Target, a histone-family DNA-binding protein from Streptosporangiaceae: MDPAPMALTIPMNKRELIEKAAAEAGLSRRQTAAALEAILGTIQTAVAAEDKVAIPGFGSFEIVHKPARTGRNPQTGEPLEIAETWTAKFKPSPGFMGLIRQRKKD

Starting antibody Fv: VH: QVQLKESGPGLVAPSQSLSITCTVSGFLLAVRSVHWVRQPPGKGLEWLGIIFSLDITFYDSALMSRLSISKDNSKSQVFLKMNSLQSTDTAMYYCASLFVIDSEYFWYWGQGTLVTVSA VL: DVLMTQTPLSLPVSLGDQASISCRSSQILSEDDDDTYLEWYLQKPGQSPKLLIYKVSDRASGVPDRFSGSGSGTDFTLKISGVEAEDLGVYYCFQRQQYPNTFGGGTQLEIK

Modelled complex:
């Protein structure tokens, strides 16, 4: 196992997110976890139903449709049919983007 | 570095309103909560309320009818307002914020501002 | 609301003594297997409060080993082994388990 100094920044997982949020808000970890799971499930269900979920000051979740189109095989140059696809997208709010820009004060 | 600093009126007459500003630096109010605490001279600490990053508030039960906490994220300012002041509202007023970093707790407090309610 | 009762109100000690401060909540702060948001603070004259202990027993960064917290249910204790001059001041317990959050009444640690 490599020494921790090179991995001093460990990615935050779901458990750690819940622990931090519960501690800062003074809430139980168990209830915070249940609320988080319900919120995430509600967002997933709404977006899959083509509804937008907007959270002021944070951002929004929405479905994105990429229609079918004709392209070119980049290896052969021959015409290629590209099927329509559906994906989800998060659009950060201006406030969220401001936090990201703030980190660049070097 | 994280800093909080309270600014208030100093002396206020009874029955008037109090307004105190907490100015923060080294963090953004858009992502952090702020607590208000007061301490009457020679007495203990008294928690007044909290405002969360998205403006949810909770207050002390006895004071909530007279107390309001708000903020302006763009100015990095949190505001405490209290109506119908009495001499018992004389206290040092603090703002504070809790940071949880790698499961360790870090509380940052302002230096406090004294408000005297006197006829 | 949760009432936090501290005893004693004043605790005179000699340097090097052990000090023990009690904090009792009017109701159980947390359910089984959850964190208990019970904190201890020291306030020195003319200063803002400083966190010593969080989650009943965890020492804050930079707090010496002579400070220890313990307890469960409604009964919590702060102990200071080998009191030093820098430990003098007023100690507060604080619950963040329920709104409103509430402080204990304080315990003044002072020289005999």
């Amino acid at each position: 196992m490599d020494p921790a100094p090179m991995a001093l920044t460990i990615p935050m997982n779901k458990r750690e997110l819940i622990e931090k949020a519960a501690a800062e808000a003074g809430l139980s970890r168990r209830q915070t976890a249940a609320a988080l799971e319900a919120i995430l499930g509600t967002i997933q269900t709404a977006v899959a139903a083509e509804d937008k979920v907007a959270i002021p000051g944070f951002g929004s979740f929405e479905i994105v449709h990429k229609p079918a189109r004709t392209g070119r095989n980049p290896q052969t140059g021959e015409p290629l049919e590209i099927a329509e696809t559906w994906t989800a997208k998060f659009k950060p709010s201006p406030g969220f983007m401001g936090l990201i820009r703030q980190r660049k004060k070097d | 570095q994280v800093q909080l600093k309270e600014s208030g009126p100093g002396l206020v007459a009874p029955s008037q309103s109090l307004s105190i500003t907490c100015t923060v630096s080294g963090f953004l109010l858009a992502v952090r909560s702020v607590h208000w605490v007061r301490q009457p001279p020679g007495k203990g600490l008294e928690w007044l309320g909290i405002i969360f990053s998205l403006d949810i508030t909770f207050y002390d039960s006895a004071l909530m009818s007279r107390l309001s906490i708000s903020k302006d994220n763009s100015k990095s300012q949190v505001f405490l307002k209290m109506n119908s002041l009495q001499s018992t509202d004389t206290a040092m007023y603090y703002c504070a914020s809790l940071f949880v970093i790698d499961s360790e707790y870090f509380w940052y407090w302002g230096q406090g501002t004294l408000v005297t309610v006197s006829a | 609301d949760v009432l936090m009762t501290q005893t004693p109100l004043s605790l005179p000690v000699s340097l090097g003594d052990q000090a023990s401060i009690s904090c009792r909540s009017s109701q159980i702060l947390s359910e089984d297997d959850d964190d208990t948001y019970l904190e201890w603070y020291l306030q020195k004259p003319g200063q803002s409060p400083k966190l010593l202990i969080y989650k009943v027993s965890d020492r804050a960064s930079g707090v010496p080993d002579r400070f220890s917290g313990s307890g469960s249910g409604t009964d919590f204790t702060l102990k200071i082994s080998g009191v030093e001059a820098e430990d003098l001041g007023v100690y507060y317990c604080f619950q963040r388990q329920q709104y409103p959050n509430t402080f204990g009444g304080g315990t003044q640690l002072e020289i005999k």

The site centred on a target helix running through E19 to A25, the loop G26 to S28, and the start of the next helix at R29. The antibody's heavy chain (HC) lay against K20 to A25 and reached across to L99, while its light chain (LC) followed the loop, largely through hydrogen bonds to the backbone. Residues labelled HC or LC are the antibody's, numbered sequentially along each chain, and unlabelled ones are the target's. All structures and binding effects here were computed, and however plausible, none was measured.

## Variant 1: HC L28A/F52W, LC Y99L

Taken together, HC L28A/F52W and LC Y99L appeared to disfavor predicted binding, and were dropped. HC L28 had packed against L99, HC F52 against A25, and LC Y99 had hydrogen-bonded to the A25 backbone. Leucine has no hydroxyl for that bond, but the variant could not be placed reliably, so the cause remained open.

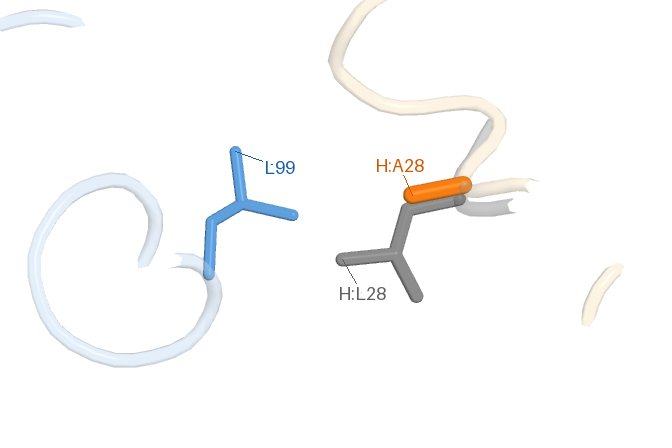
HC L28A beside target L99, with the old side chain gray, the new one orange and target residues blue. Dashes in these pictures mark polar contacts in a single prediction; the text follows the consensus of the predictions, so the two can differ.

## Variant 2: HC F52Y, LC D34Q/K55N

HC F52Y with LC D34Q/K55N probably made no real difference to predicted affinity, so the starting design stayed. HC Y52 only grazed E24 and A25, and LC N55 lost a faint contact with E19. LC Q34 gave up the aspartate's packing on S28 and its bond to the R29 backbone. Neighbouring LC D35 took over both roles, which may have cushioned the change.

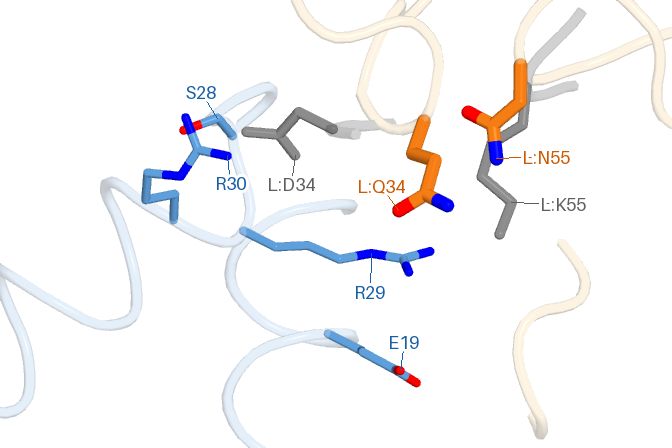
LC D34Q/K55N with target E19, S28, R29 and R30.

## Variant 3: HC L98H

The predicted outcome for HC L98H was a loss of affinity, and the leucine was kept. It had lain at the fringe of A23 and E24, and the histidine variant gave no trustworthy pose. Such light contact explains little, though a polar ring at the base of CDR-H3 might have unsettled the loop.

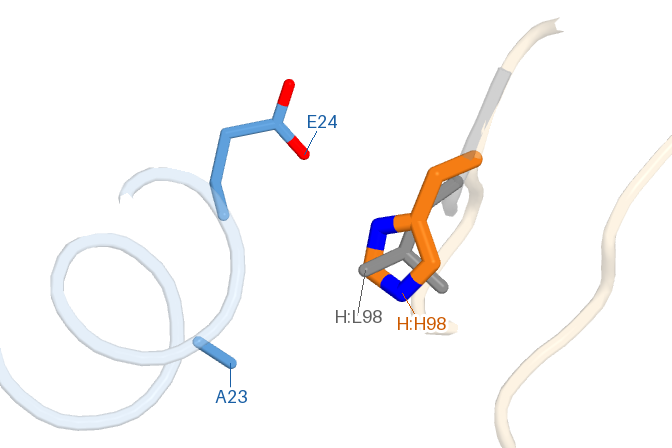
HC L98H near target A23 and E24.

## Variant 4: HC Y105H, LC Q97L

With HC Y105H and LC Q97L, modelled binding was about flat, and neither was adopted. The smaller HC H105 loosened its hold on A23, while LC L97 packed against L27, where the glutamine had merely brushed G26. At E24, hydrogen bonds from HC S33 replaced the HC R32 salt bridge and the HC V100 backbone bond. Gains and losses may have cancelled.

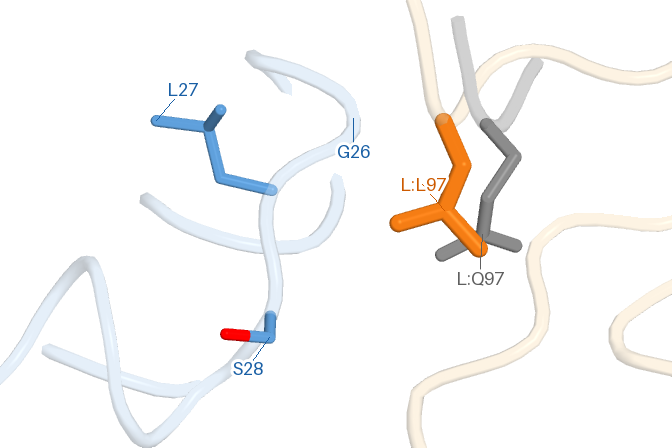
LC Q97L with target G26, L27 and S28.

## Variant 5: HC V31A, LC Q97R

For predicted binding, HC V31A with LC Q97R was beneficial, and this became the working design. HC A31 still packed against L99, and the long LC R97 skimmed G26, L27, S28 and Q31. HC S33 again took over at E24, and HC R32 no longer sat near the like-charged K20. That rearrangement had brought no net gain in variant 4, so it was probably not the whole explanation.

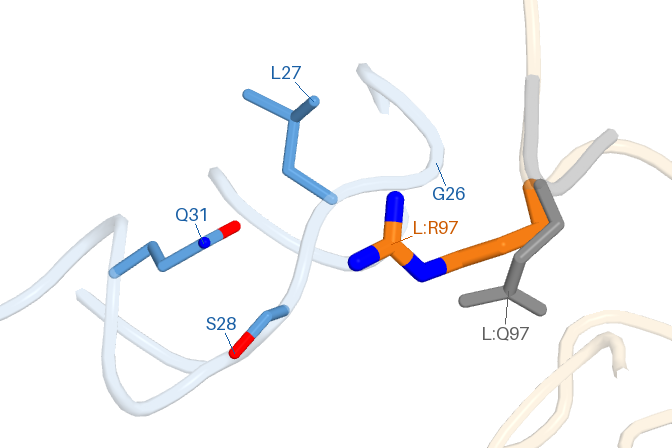
LC Q97R with target G26, L27, S28 and Q31.

## Variant 6: LC D34E

LC D34E was expected to improve binding, and was carried forward. The glutamate kept the aspartate's contacts with S28 and the R29 backbone, adding packing against R29 and a hydrogen bond to the R30 backbone. HC V100 also settled against A23. The first turn of a helix exposes backbone NH groups that suit a carboxylate, and the extra methylene probably brought more of them within reach.

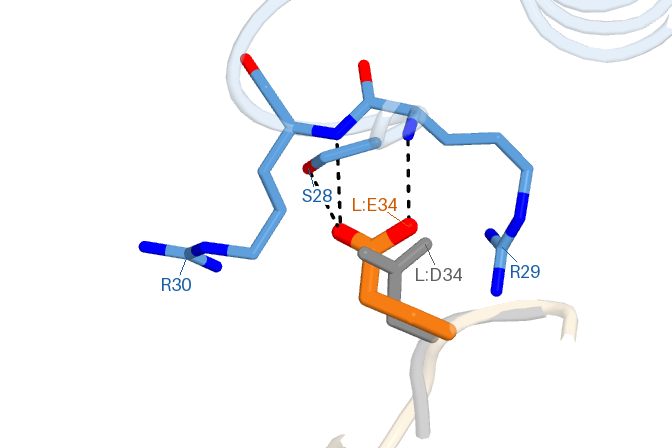
LC D34E with target S28, R29 and R30.

## Variant 7: HC L54I/L98Y/V100Y

As a set, HC L54I/L98Y/V100Y appeared to disfavor predicted binding strongly, and was discarded. HC L54 had rested on G57, HC L98 had brushed A23 and E24, and HC V100 had packed against A23 while its backbone bonded to K20. No dependable pose emerged. The tyrosines may have been too bulky so close to the helix.

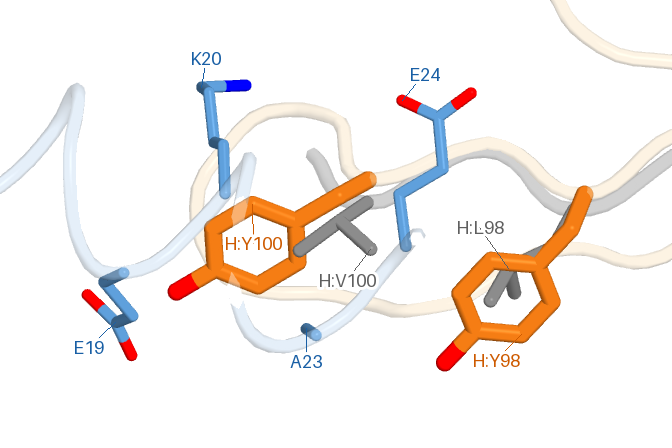
HC V100Y/L98Y laid onto the earlier design's pose, with target E19, K20, A23 and E24.

## Variant 8: HC D102Y, LC R97Y

HC D102Y with LC R97Y probably lowered predicted affinity, and the working design stood. HC Y102 found M6 and I10, where the aspartate had made no lasting contact, and LC E34 gained a salt bridge to R29. However, LC Y97 grazed only G26, and HC S103 lost its hydrogen bond to E19. The new contacts apparently did not repay those losses.

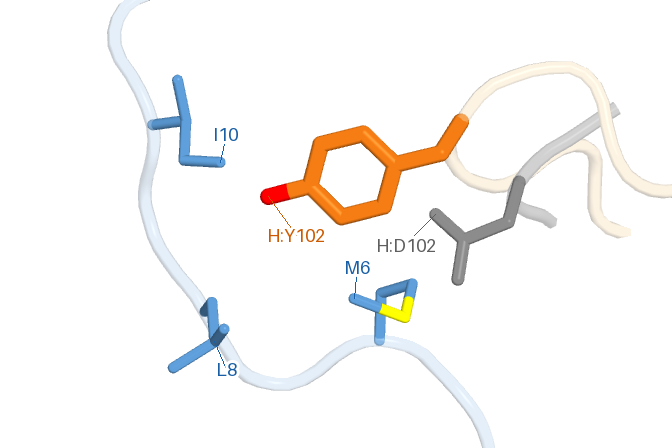
HC D102Y with target M6, L8 and I10.

## Variant 9: HC A31L, LC D33W/R97Y

The prediction for HC A31L with LC D33W/R97Y was a large loss of affinity, so none was kept. HC A31 had packed against L99, LC D33 had bonded to R29 through its backbone, and LC R97 had skimmed the target loop. The new pose was too uncertain to read. LC R97Y had now featured in two setbacks, though never alone.

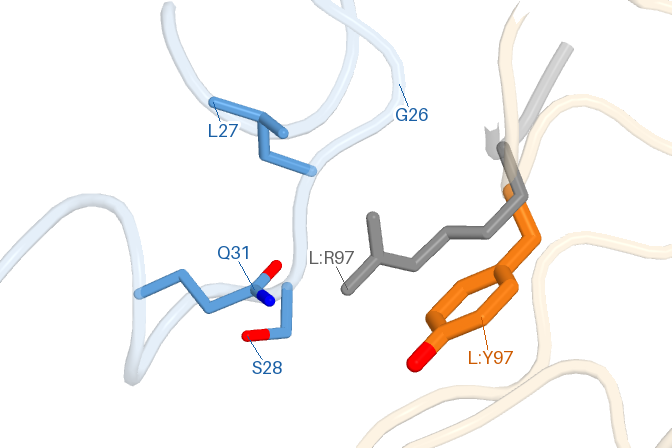
LC R97Y with target G26, L27, S28 and Q31.

## Variant 10: HC A30V/A31N

HC A30V/A31N left modelled binding roughly level, and the alanines stayed. Both positions still packed against L99, and HC V30 also reached G95. This edge of the interface seemed to tolerate modestly larger side chains, even a polar one, without rewarding them.

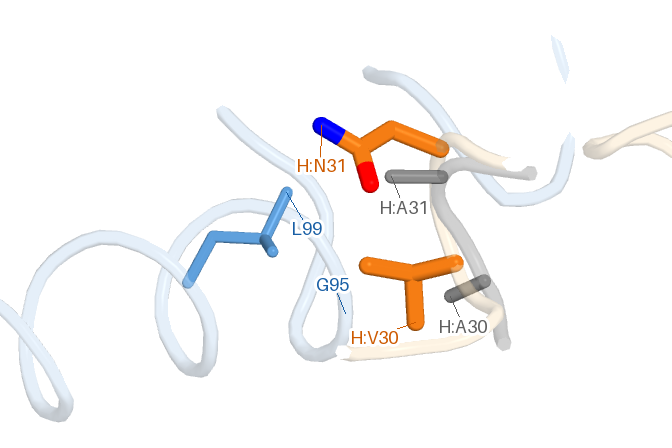
HC A30V/A31N with target G95 and L99.

## Variant 11: HC L28S/R32N, LC D35P

HC L28S/R32N with LC D35P was beneficial for predicted binding, and became the working design. HC S28 kept contact with L99 but not Q102, HC N32 drew clear of E24, and LC P35 traded a salt bridge with R29 for packing against it. HC V2 and HC F99 met P5, and HC V100 regained its backbone bond to E24, although HC A30 left L99 and LC E34 lost its bond to S28. Proline may have stiffened CDR-L1 usefully, but no mutation could be credited individually.

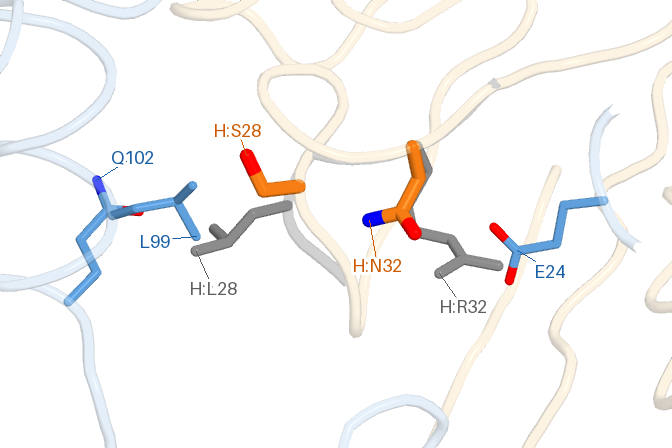
HC L28S/R32N with target E24, L99 and Q102.

## Variant 12: HC L54Y, LC E34Q

HC L54Y with LC E34Q was expected to weaken binding sharply, and was set aside. HC L54 had packed against G57, and LC E34 by now combined its bonds to the R29 and R30 backbone with a salt bridge to R29. The variant had no reliable pose. Losing the charge could have mattered, as could the larger ring, since glutamine at this LC position had been tolerated in the different setting of variant 2.

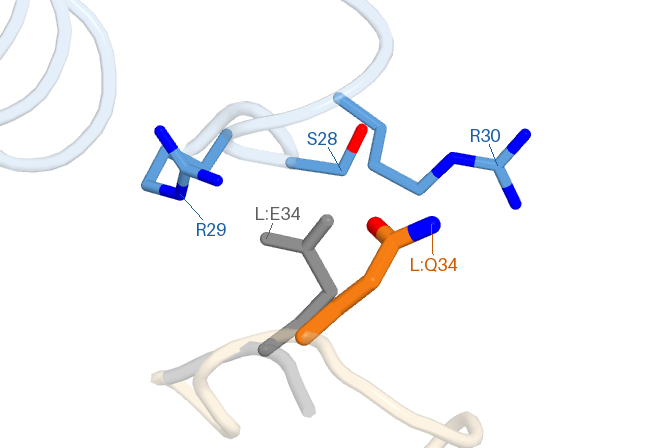
LC E34Q with target S28, R29 and R30.

## Variant 13: LC Q98K/N101H

Taken as a pair, LC Q98K/N101H appeared to favor predicted binding, and both joined the working design. Neither position touched the target consistently, before or after. HC I101 even lost its packing on P5, and LC R97 a bond to the G26 backbone, so the contacts did not explain the gain.

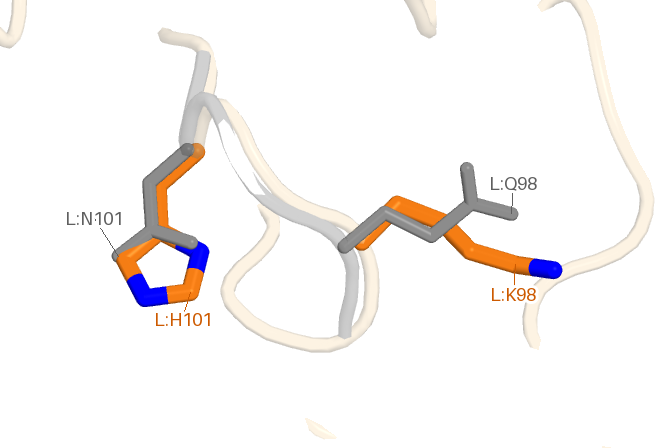
LC N101H/Q98K, with no target residue close enough to be drawn.

## Variant 14: HC F99Y

HC F99Y probably made no real difference to predicted affinity, and the phenylalanine stayed. Its packing against P5 gave way to a glancing contact between the tyrosine and E24, suggesting that this ring's hold on P5 was dispensable.

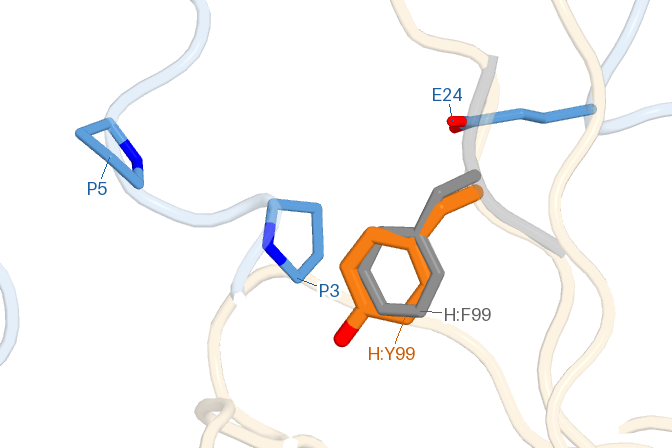
HC F99Y with target P3, P5 and E24.

## Variant 15: HC A31F, LC P35Y

For HC A31F with LC P35Y, the predicted outcome was a large loss of affinity, and both were dropped. Locally each gained contact: HC F31 packed more fully against L99, and LC Y35 kept the packing on R29 while hydrogen-bonding to E19 and R29. But HC V100 lost its hold on K20 and A23, and HC L54 left G57. The added bulk may have levered the antibody away from its central contacts.

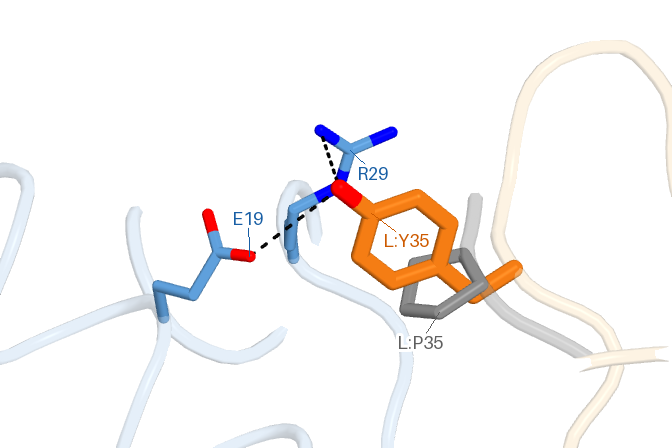
LC P35Y with target E19 and R29.

## Variant 16: HC L54P/S103G

With HC L54P/S103G, modelled binding went down, and the working design was unchanged. The proline lost the leucine's contact with G57, and the glycine had no hydroxyl to bond to E19. HC V100 also came off A23. New packing by HC L98 on E24, HC I101 on P5 and HC Y108 on A4 apparently fell short of compensating.

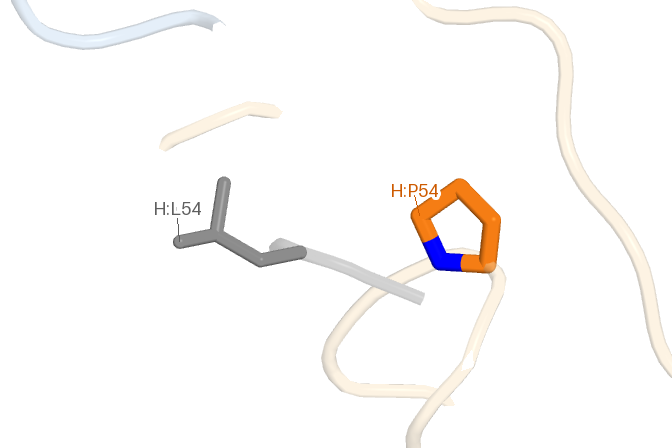
HC L54P, with the old binder laid onto the new pose and no target residue close enough to be drawn.

## Variant 17: HC Y105L, LC E34L

For predicted binding, HC Y105L with LC E34L was strongly detrimental, and was not adopted. HC L105 no longer reached A23. LC L34 still packed against S28 but lost the glutamate's hydrogen bonds and salt bridge, and the LC D33 backbone bond to R29 went too. HC L98 and HC I101 again gained packing. A nonpolar side chain probably suited the exposed helix end poorly, though the missing aromatic ring may have shared the blame.

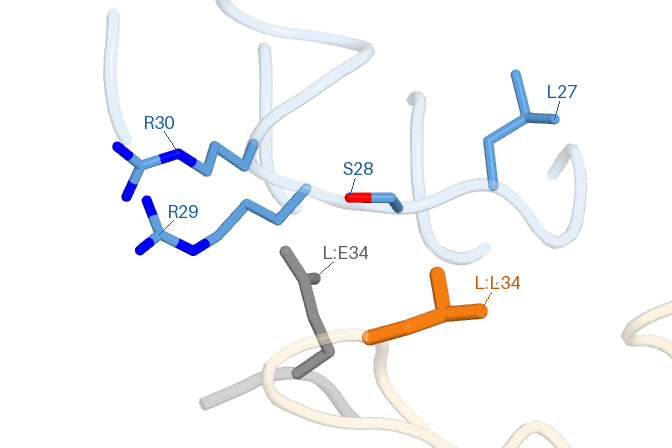
LC E34L with target L27, S28, R29 and R30.

## The resulting design

The best design was variant 13, carrying HC L28S/V31A/R32N and LC D34E/D35P/Q97R/Q98K/N101H. It was predicted to bind far better than the starting antibody, with a confidently modelled interface.

Its sequence: VH: QVQLKESGPGLVAPSQSLSITCTVSGFSLAANSVHWVRQPPGKGLEWLGIIFSLDITFYDSALMSRLSISKDNSKSQVFLKMNSLQSTDTAMYYCASLFVIDSEYFWYWGQGTLVTVSA VL: DVLMTQTPLSLPVSLGDQASISCRSSQILSEDDEPTYLEWYLQKPGQSPKLLIYKVSDRASGVPDRFSGSGSGTDFTLKISGVEAEDLGVYYCFQRRKYPHTFGGGTQLEIK

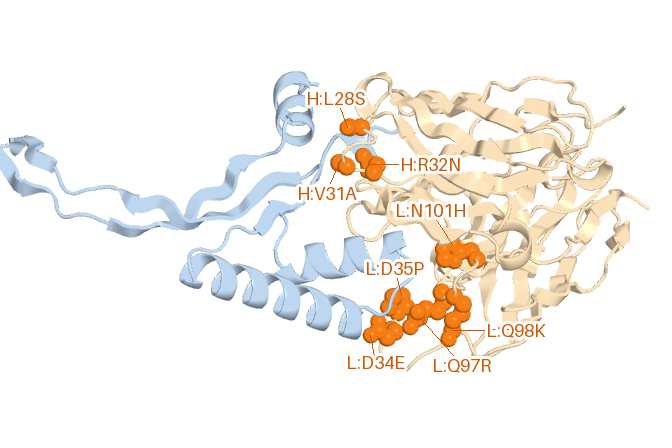
The whole final complex, with the target pale blue, the antibody pale orange and side chains that differ from the start as orange spheres.

## What the target wanted

The predictions favored a carboxylate with enough reach to meet the backbone of R29 and R30. Glutamate at LC 34 was the only gain traced to a single mutation. Along the first helix, they favored keeping compact HC V100 against K20, A23 and E24, the HC S103 hydroxyl at E19, and aromatic HC Y105 on A23. HC F52 covered A25 and HC L54 rested on G57, while LC Y37, LC R96 and LC Y99 bonded to the backbone between A22 and L27. These supporting roles were never tested singly.

Small residues at HC 28 and HC 31 sufficed beside L99, and proline at LC 35 and arginine at LC 97 each arrived in an improved combination. The predictions argued against replacing HC L98 with histidine and, less directly, against bulky residues at HC 31 or HC 100 and a nonpolar one at LC 34. Extra contacts at the rim were not rewarded when they came with a looser hold on E19 to A23.